# Designing an antibody Fv against SirA

The target is the sporulation inhibitor of replication protein SirA.

Target sequence: MRHYQLFLLEEDVAQHYFGQESKLFHLFLERTMASPEQKQIIDLQIEYISKPMPGLLLQQKMMAAFSNLSSYKVNKHIHVLDLAQPESCAELLIHKKHLSLTSTGEIEAETMFFEVLRKIDPCFFAINFETHRFGWLNPIKQVKFV

Starting design, numbered sequentially along each chain: VH: QVQLQESGPGLVKPSETLSLTCTVSGGSISRGKYWWGWIRQPPGKGLEWIGSINYNGNTLYNPSLKSRVTISVDTSKNQFSLKMNSMTAADTAVYYCAREDSDDDYDFLYDLNTWLHYWGQGTLVTVSS VL: QSALTQPPSVSGAPGQRVAISCTGSSANIGGGFYVHWYQQLPRTAPKLLIYGKDKRPSGVPDRFSGSQSGTSASLVITGLQPEDEADYFCQSYDLQGDRIVFGTGTKVTVL

A model of the two together, with the target as the first chain:
């Protein structure tokens, strides 16, 4: 079973942390273990670097991409792809400030969700806290020419 | 079998820029499964990770070196490169390139539990005034 | 400068068992980051010996084994052979420094 959290960050933040994305991972990981006082401070830092989550747009894009598939089900903010061949199941929850994605089996179902998300915004930052994996759904291009 | 070979100058003057290239054979950078790293080892001392890159040019750097390091990739030549500015005597070391393996097949994720499966033979870089 | 701590040297006679410790902190090994091990023969590149705490790549003899618990890891060599005389490095990720870190290294001497 794989658990991902996705955060939507500002473009200038993505440029600032280019090549230093482990610092972003560290910030989010620290929040999970922080005291209530430290969580308040970390939450302000996260809010400062984040864009508003476009929940209605995400809802519409997921339904537009998948509503004609028998493997797709939606209930409020919960979207499920359940594939039989290969066996692959993923559940996407749209929260106010982040997305939660849980998956089992092969990677096809979760990849389908990732493909929709990366077309909406280049600055989705995905984290698996349990396996210490992170990255941008789209590569951040750094321009160095003057 | 995958092989890695470092190339570049063995002698660099203080304050100048080091430029090294790693040529990959027996495998392809453009497959997107692996990350590719630079590691250095001062003579008689331990190992220090410099940074890593994937085929798309995503990078991760050692924070202590980031301000003067650039790693780049050229998939058409099956090569990746290290550029390190403002060299000093403390940067004298053997420089290795390596392939980073993980259990993950995603090309957009970095796995912090990576291991360095294949190493180049290393190239000694001496910084001498 | 937060390296993983290893004993500077260990020694054993041929056929004996030696163990090499790799001691970290809650910011690396204790945070659930796996330890990997490398063997470095004199004037050669490191060679992967153990990955993912306890897995051996193809071609590594089963007399090499790894384990990890708490903030520490261990490499065990049983049936010590003359060709095992080398430097051994552990490697993990350090959350405090936001970097891959290596151990201080252990020289194994075969008596």
């Amino acid at each position: 079973m794989r658990h991902y959290q996705l955060f939507l960050l500002e473009e200038d933040v993505a440029q600032h942390y280019f090549g230093q994305e482990s610092k972003l991972f560290h910030l989010f990981l620290e929040r999970t273990m922080a005291s209530p006082e430290q969580k308040q401070i970390i939450d302000l830092q996260i809010e400062y670097i984040s864009k508003p989550m476009p929940g209605l747009l995400l809802q519409q894009k997921m339904m537009a991409a998948f509503s004609n598939l028998s493997s797709y089900k939606v209930n409020k903010h919960i979207h499920v792809l359940d594939l039989a061949q290969p066996e692959s199941c993923a559940e996407l929850l749209i929260h106010k400030k982040h997305l939660s994605l849980t998956s089992t089996g092969e990677i096809e179902a979760e990849t389908m969700f990732f493909e929709v998300l990366r077309k909406i915004d280049p600055c989705f930052f995905a984290i698996n806290f349990e396996t210490h994996r992170f990255g941008w759904l789209n590569p951040i291009k750094q321009v160095k020419f003057v | 079998q995958v092989q890695l070979q470092e190339s570049g100058p063995g002698l660099v003057k203080p304050s100048e820029t080091l430029s090294l290239t790693c040529t990959v054979s027996g495998g392809s950078i453009s497959r997107g499964k692996y990350w590719w790293g630079w590691i250095r080892q001062p003579p008689g001392k331990g190992l220090e990770w410099i940074g890593s890159i994937n085929y798309n040019g995503n990078t991760l750097y050692n924070p202590s070196l980031k301000s003067r390091v650039t790693i780049s990739v050229d998939t058409s030549k099956n090569q990746f490169s290290l550029k390190m500015n403002s060299m000093t005597a403390a940067d004298t070391a053997v420089y290795y390139c390596a392939r980073e393996d993980s259990d993950d097949d995603y090309d957009f994720l970095y796995d912090l539990n990576t291991w360095l499966h294949y190493w180049g033979q290393g190239t000694l870089v001496t910084v001498s005034s | 400068q937060s390296a993983l701590t290893q004993p500077p040297s260990v020694s054993g006679a041929p056929g004996q068992r030696v163990a090499i410790s790799c001691t970290g902190s809650s910011a690396n090994i204790g945070g659930g980051f796996y330890v990997h091990w490398y063997q470095q023969l004199p004037r050669t590149a490191p060679k992967l010996l153990i990955y993912g705490k306890d897995k051996r790549p193809s071609g590594v003899p089963d007399r090499f084994s790894g384990s990890q618990s708490g903030t520490s890891a261990s490499l065990v060599i049983t049936g010590l052979q003359p060709e095992d005389e080398a430097d051994y490095f552990c490697q993990s990720y350090d959350l405090q420094g936001d970097r891959i870190v290596f151990g201080t290294g252990t020289k194994v001497t075969v008596l």

All structures here are computed, so every effect on binding is a prediction rather than a measurement.

## VH contacts with SirA Phe134 and Pro139

In the first round, VH L109Y is predicted to be very harmful to binding compared with the starting design. VH Leu109, in CDR-H3, lies against SirA Phe134, a strand residue. With tyrosine there, the complex can no longer be modelled reliably. Tyrosine brings a rigid ring and a hydroxyl, and a plausible inference is that this spot prefers a compact, wholly nonpolar side chain. The starting design remains the running best.

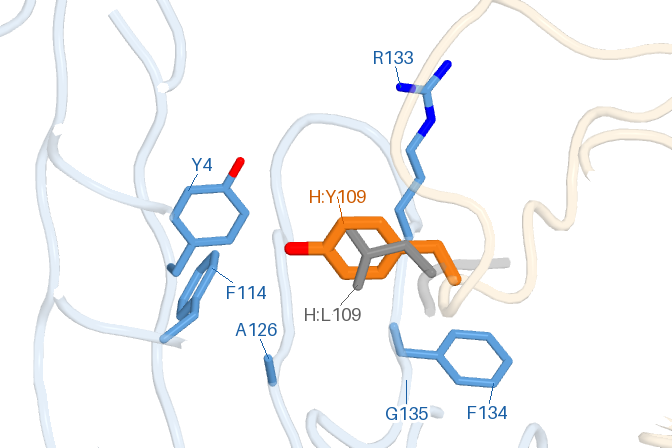
VH L109Y, with the old side chain in gray, the new one in orange and SirA residues, including Arg133, Phe134 and Gly135, in blue. Dashes in these pictures mark polar contacts in a single prediction; the text goes by what most predictions agree on, which may be fewer bonds.

With VH N56G, the binder likely ranks far below the running best. VH Asn56, in CDR-H2, rests on SirA Pro139, and the glycine variant has no dependable docked structure. Glycine removes the side chain and frees the backbone, so the loss may reflect missing surface, a looser loop or both. Asn56 stays.

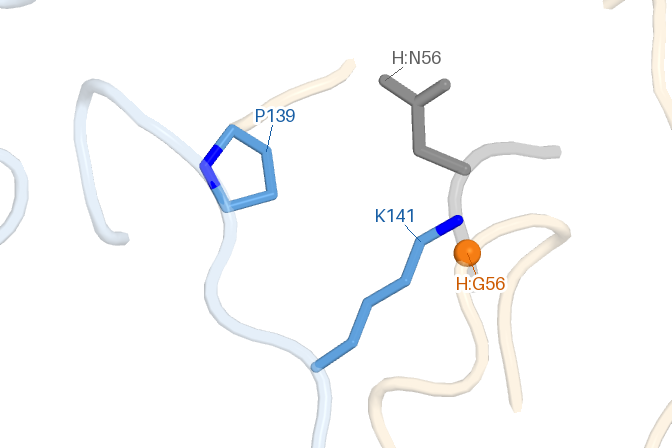
VH N56G beside SirA Pro139 and Lys141.

## CDR-L3 against a SirA helix

The short version for VL L95F: likely much worse binding. VL Leu95 nestles against Phe25, His26 and Leu29 of a SirA helix, and its backbone hydrogen bonds to His26. With phenylalanine, the binder's placement becomes uncertain. Both side chains are hydrophobic, which suggests a problem of shape: a broad, flat ring may not fit where a branched leucine does. Leu95 is retained.

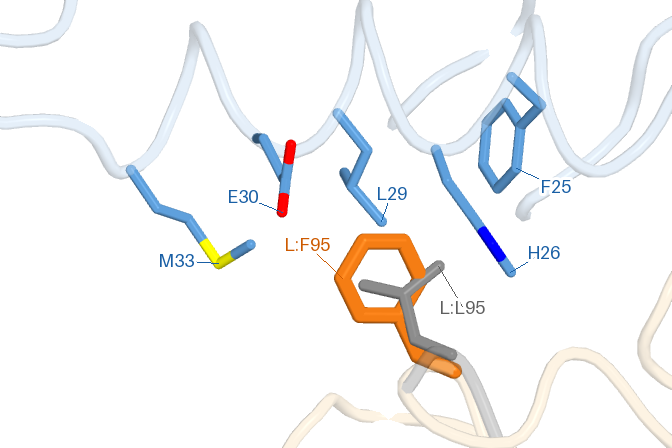
VL L95F with SirA Phe25, His26, Leu29, Glu30 and Met33.

## CDR-H3 along the SirA strand

Given VH F108Y, the model would expect sharply diminished binding. VH Phe108 sits against a hydrophobic patch made of SirA Phe114, Trp136 and Leu137. The mutation adds only a hydroxyl, yet no convincing bound arrangement emerges. Burying a polar group is costly unless it finds a hydrogen bond partner, and this patch may offer none. Phe108 stays.

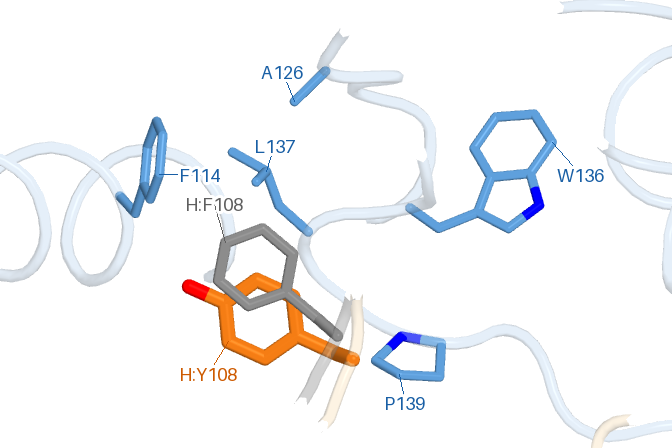
VH F108Y among SirA Phe114, Trp136, Leu137 and Pro139.

The binder is next changed by VH Y110H, and what follows is a predicted impairment of binding. VH Tyr110 touches SirA Phe134 and forms a backbone-to-backbone hydrogen bond with it. Histidine preserves both interactions, so the local contacts do not explain the decline.

Elsewhere, VH Asp105 gains contact with SirA Ile107, and VH Phe108 with SirA Pro139. Meanwhile, VH Asn58 leaves SirA Pro139, and VH Leu60 leaves SirA Gln20 and Glu21. Perhaps the larger tyrosine ring helps keep CDR-H2 seated. The mutation is dropped.

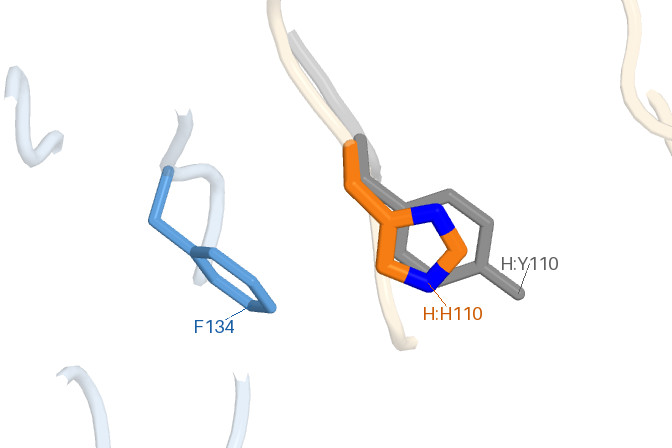
VH Y110H next to SirA Phe134.

The binder bearing VH L109E is predicted to engage the target far less tightly than the running best does. Leucine's contact with SirA Phe134 again gives way to a complex that cannot be placed with confidence. SirA Arg133 is close by, but the opposite charge does not rescue glutamate. Tyrosine and glutamate both put polar atoms where leucine has only hydrocarbon, which supports the inference that this site favors nonpolar packing. Leu109 remains.

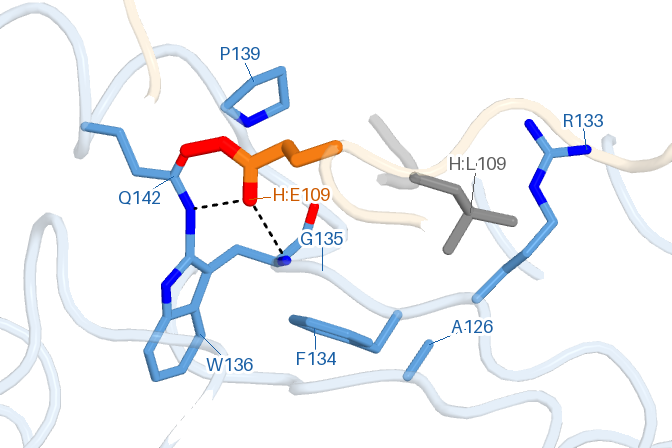
VH L109E with surrounding SirA residues, including Arg133, Phe134, Gly135 and Trp136.

For binding to the target, VH N113G is predicted to be severely harmful. VH Asn113 hydrogen bonds to the backbone of SirA Thr131, just before the strand begins. Glycine has no side chain to make that bond, and the variant yields no trustworthy binding geometry. Added flexibility in a long CDR-H3 could also contribute. The starting design is still the running best.

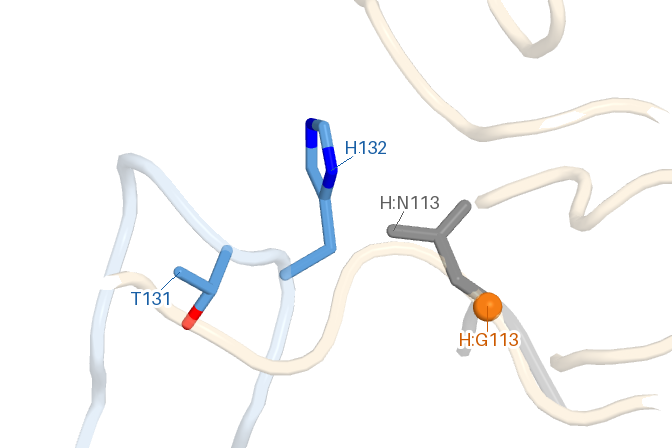
VH N113G, with the variant laid onto the earlier design's pose, near SirA Thr131 and His132.

## CDR-H3 near SirA Ile107, and CDR-H1

With VH D105P, the binder likely ranks above the running best. VH Asp105 has no consistent contact with the target, whereas proline leans on SirA Ile107, a helix residue. VH Leu109 also gains contact with SirA Gly135. Proline offers a nonpolar ring to a nonpolar neighbor, restricts the backbone and removes a charge from an acidic stretch of CDR-H3. Any of these could account for the gain. D105P is carried forward.

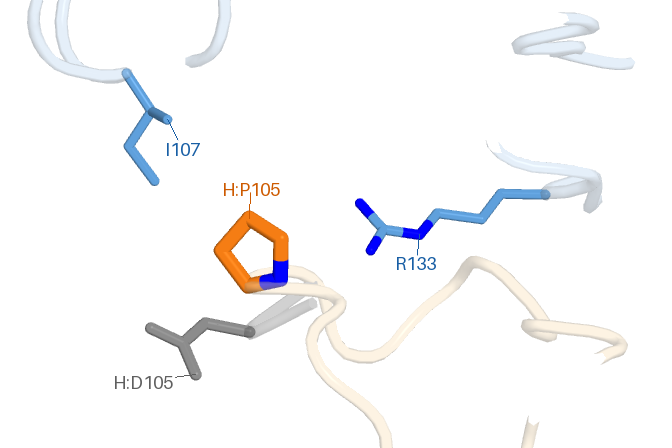
VH D105P with SirA Ile107 and Arg133.

The short version for VH R31S: likely better binding. Neither arginine nor serine at this CDR-H1 position makes lasting contact with SirA. Elsewhere, VL Asp98 gains a hydrogen bond to SirA His26, while VH Asp104 loses its salt bridge to SirA Arg133. That exchange offers no clear explanation, and the effect is presumably indirect. R31S joins D105P in the running best.

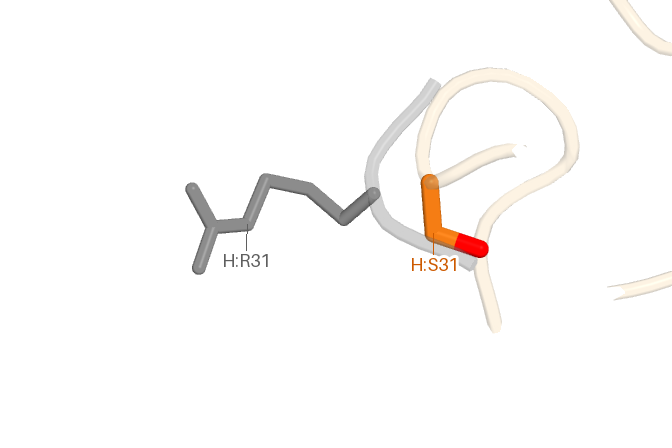
VH R31S, with no SirA residue close enough to be drawn.

## CDR-H2 and the SirA loops

Given VH N58R, the model would expect essentially unaltered binding. VH Asn58 touches SirA Pro139. The longer arginine keeps that contact, reaches SirA Trp136 and hydrogen bonds to the backbone of SirA Asn138. VH Asn113 also gains a hydrogen bond to SirA His132, but VL Asp98 loses its bond to SirA His26.

Extra contacts need not mean stronger predicted binding. Here the lost bond, and the cost of fixing a long flexible side chain in place, may cancel the gains. The mutation is not adopted.

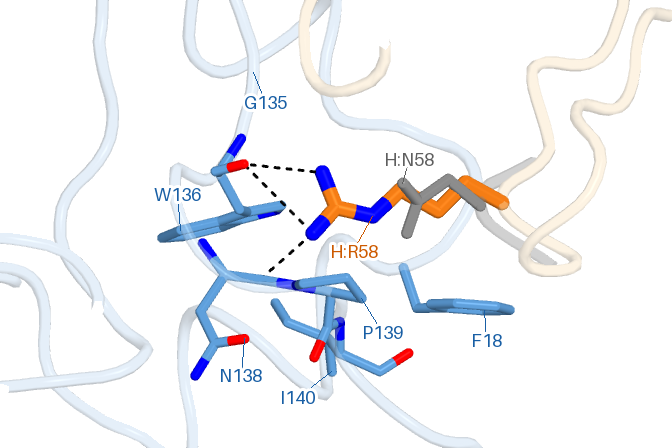
VH N58R near SirA Trp136, Asn138, Pro139 and Ile140.

The binder is then changed by VH L60K, and the expected consequence is impaired binding. VH Leu60 fits against SirA Gln20, Glu21 and Phe134. Lysine holds no stable contact with the target, even with the acidic Glu21, and the binder shifts position.

In the new arrangement, VH Tyr110 touches and hydrogen bonds to SirA Glu21, and VH Asn113 bonds to the SirA Thr131 backbone. However, VH Asn56 loses SirA Pro139, VH Lys66 loses its packing on SirA Gln20, and VH Leu109 loses SirA Arg133. Leucine probably acts as a nonpolar wedge between loop and strand, a role that suits a charged side chain poorly. Leu60 is kept.

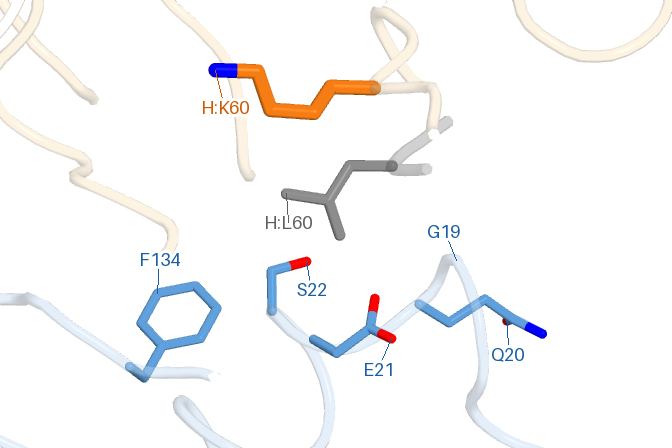
VH L60K with SirA Gly19, Gln20, Glu21, Ser22 and Phe134.

## CDR-H3 around SirA Arg133 and Trp136

The binder bearing VH D104N is predicted to engage the target more tightly than the running best does. VH Asp104 lies against SirA Arg133, though their salt bridge has been absent since R31S. Asparagine maintains the contact with a similar shape and no charge. In addition, VH Pro63 gains contact with SirA Gln20 and Lys23, and VH Tyr106 with SirA Thr111. An aspartate without a salt bridge may pay a desolvation cost for little return, which a neutral amide would ease. D104N enters the running best.

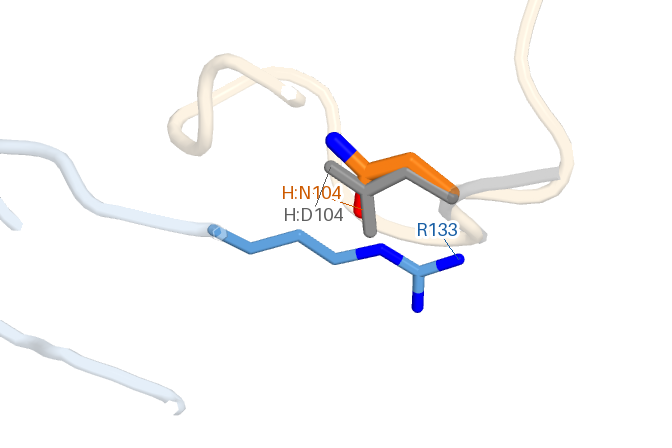
VH D104N beside SirA Arg133.

For binding to the target, VH F108K is expected to be highly detrimental. Where VH Phe108 packs against SirA Phe114, Trp136 and Leu137, lysine only grazes Glu115, Trp136 and Leu137. VH Leu109 picks up SirA Gly135, but VH Pro63 loses SirA Gln20, and VH Tyr106 loses both its contact with SirA Ile107 and its hydrogen bond to Thr111. Together with F108Y, this suggests that the patch needs a nonpolar partner and tolerates neither a hydroxyl nor a positive charge. Phe108 stays.

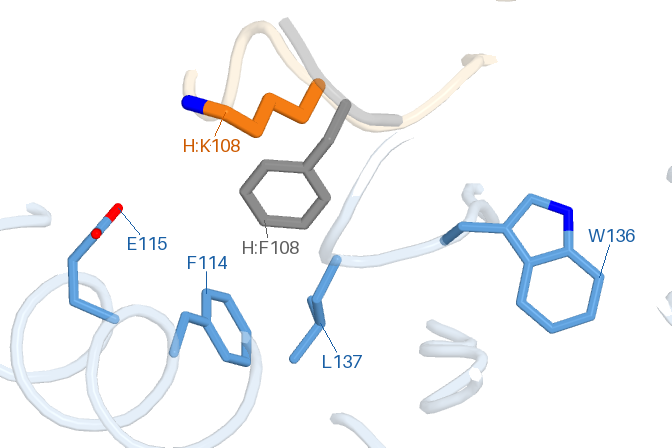
VH F108K with SirA Phe114, Glu115, Trp136 and Leu137.

With VH D111S, the binder likely ranks far below the running best. VH Asp111 lies against SirA Arg133 and forms a salt bridge with it. The short, neutral serine merely brushes SirA Thr131, His132 and Arg133. New contacts appear between VH Leu109 and SirA Gly135, and between the VL Gly31 backbone and SirA His132. However, VH Asn56 and Asn58 both lose SirA Pro139, and VH Leu60 loses SirA Glu21.

The comparison with D104N is instructive. Both aspartates start out paired with the same arginine, but Asp111 keeps its salt bridge and appears to be the anchor. D111S is dropped.

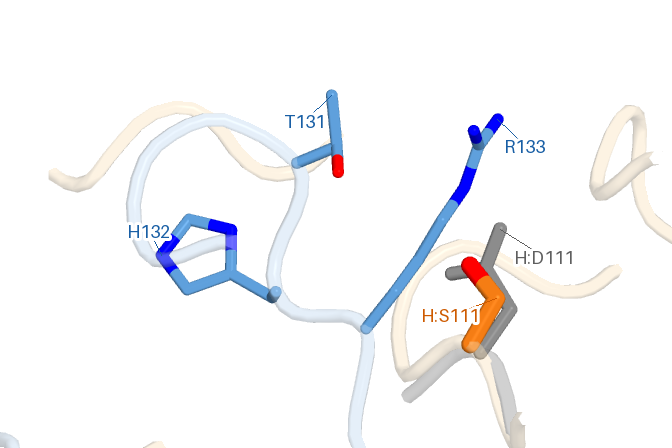
VH D111S near SirA Thr131, His132 and Arg133.

## The complete interface

The best design overall carries VH R31S, D104N and D105P. It is predicted to bind far better than the starting design, and its interface is modelled with confidence.

Final design: VH: QVQLQESGPGLVKPSETLSLTCTVSGGSISSGKYWWGWIRQPPGKGLEWIGSINYNGNTLYNPSLKSRVTISVDTSKNQFSLKMNSMTAADTAVYYCAREDSDNPYDFLYDLNTWLHYWGQGTLVTVSS VL: QSALTQPPSVSGAPGQRVAISCTGSSANIGGGFYVHWYQQLPRTAPKLLIYGKDKRPSGVPDRFSGSQSGTSASLVITGLQPEDEADYFCQSYDLQGDRIVFGTGTKVTVL

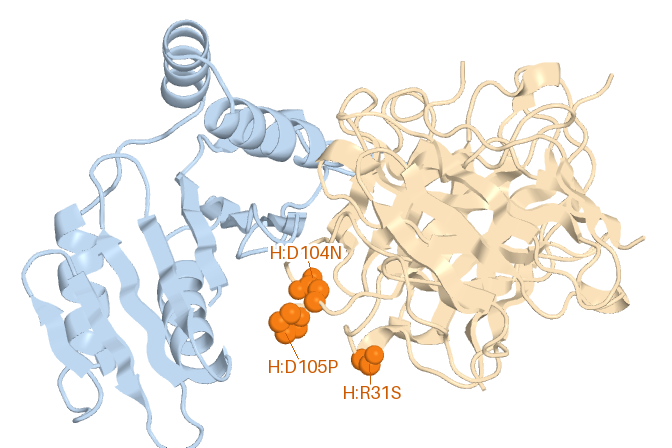
The whole final complex, with SirA in pale blue, the binder in pale orange and the side chains that differ from the start as orange spheres.

## What SirA wants from a binder

The predictions favor a CDR-H3 that pairs with the SirA strand, through backbone hydrogen bonds from VH Tyr110 to SirA Phe134 and from VH Leu112 to SirA His132. Around that pairing, they favor nonpolar side chains of the original shape: VH Phe108 on the SirA Phe114, Trp136 and Leu137 patch, VH Leu109 on SirA Phe134, VH Leu60 beside SirA Gln20 and Glu21, and VL Leu95 against SirA His26 and Leu29.

Among the polar positions, they favor an acid at VH 111 for SirA Arg133, asparagine at VH 56 and 113, and tyrosine over histidine at VH 110. VH Tyr106 also makes extensive contact with a SirA helix, although no round tests it. The predicted gains come from the periphery, with a neutral amide at VH 104, proline at VH 105 and serine at VH 31, while VH 58 accepts either asparagine or arginine.

The predictions argue against polar or charged replacements at VH 60, 108 and 109, a bulky ring at VL 95, glycine at VH 56 or 113, and giving up the VH Asp111 salt bridge.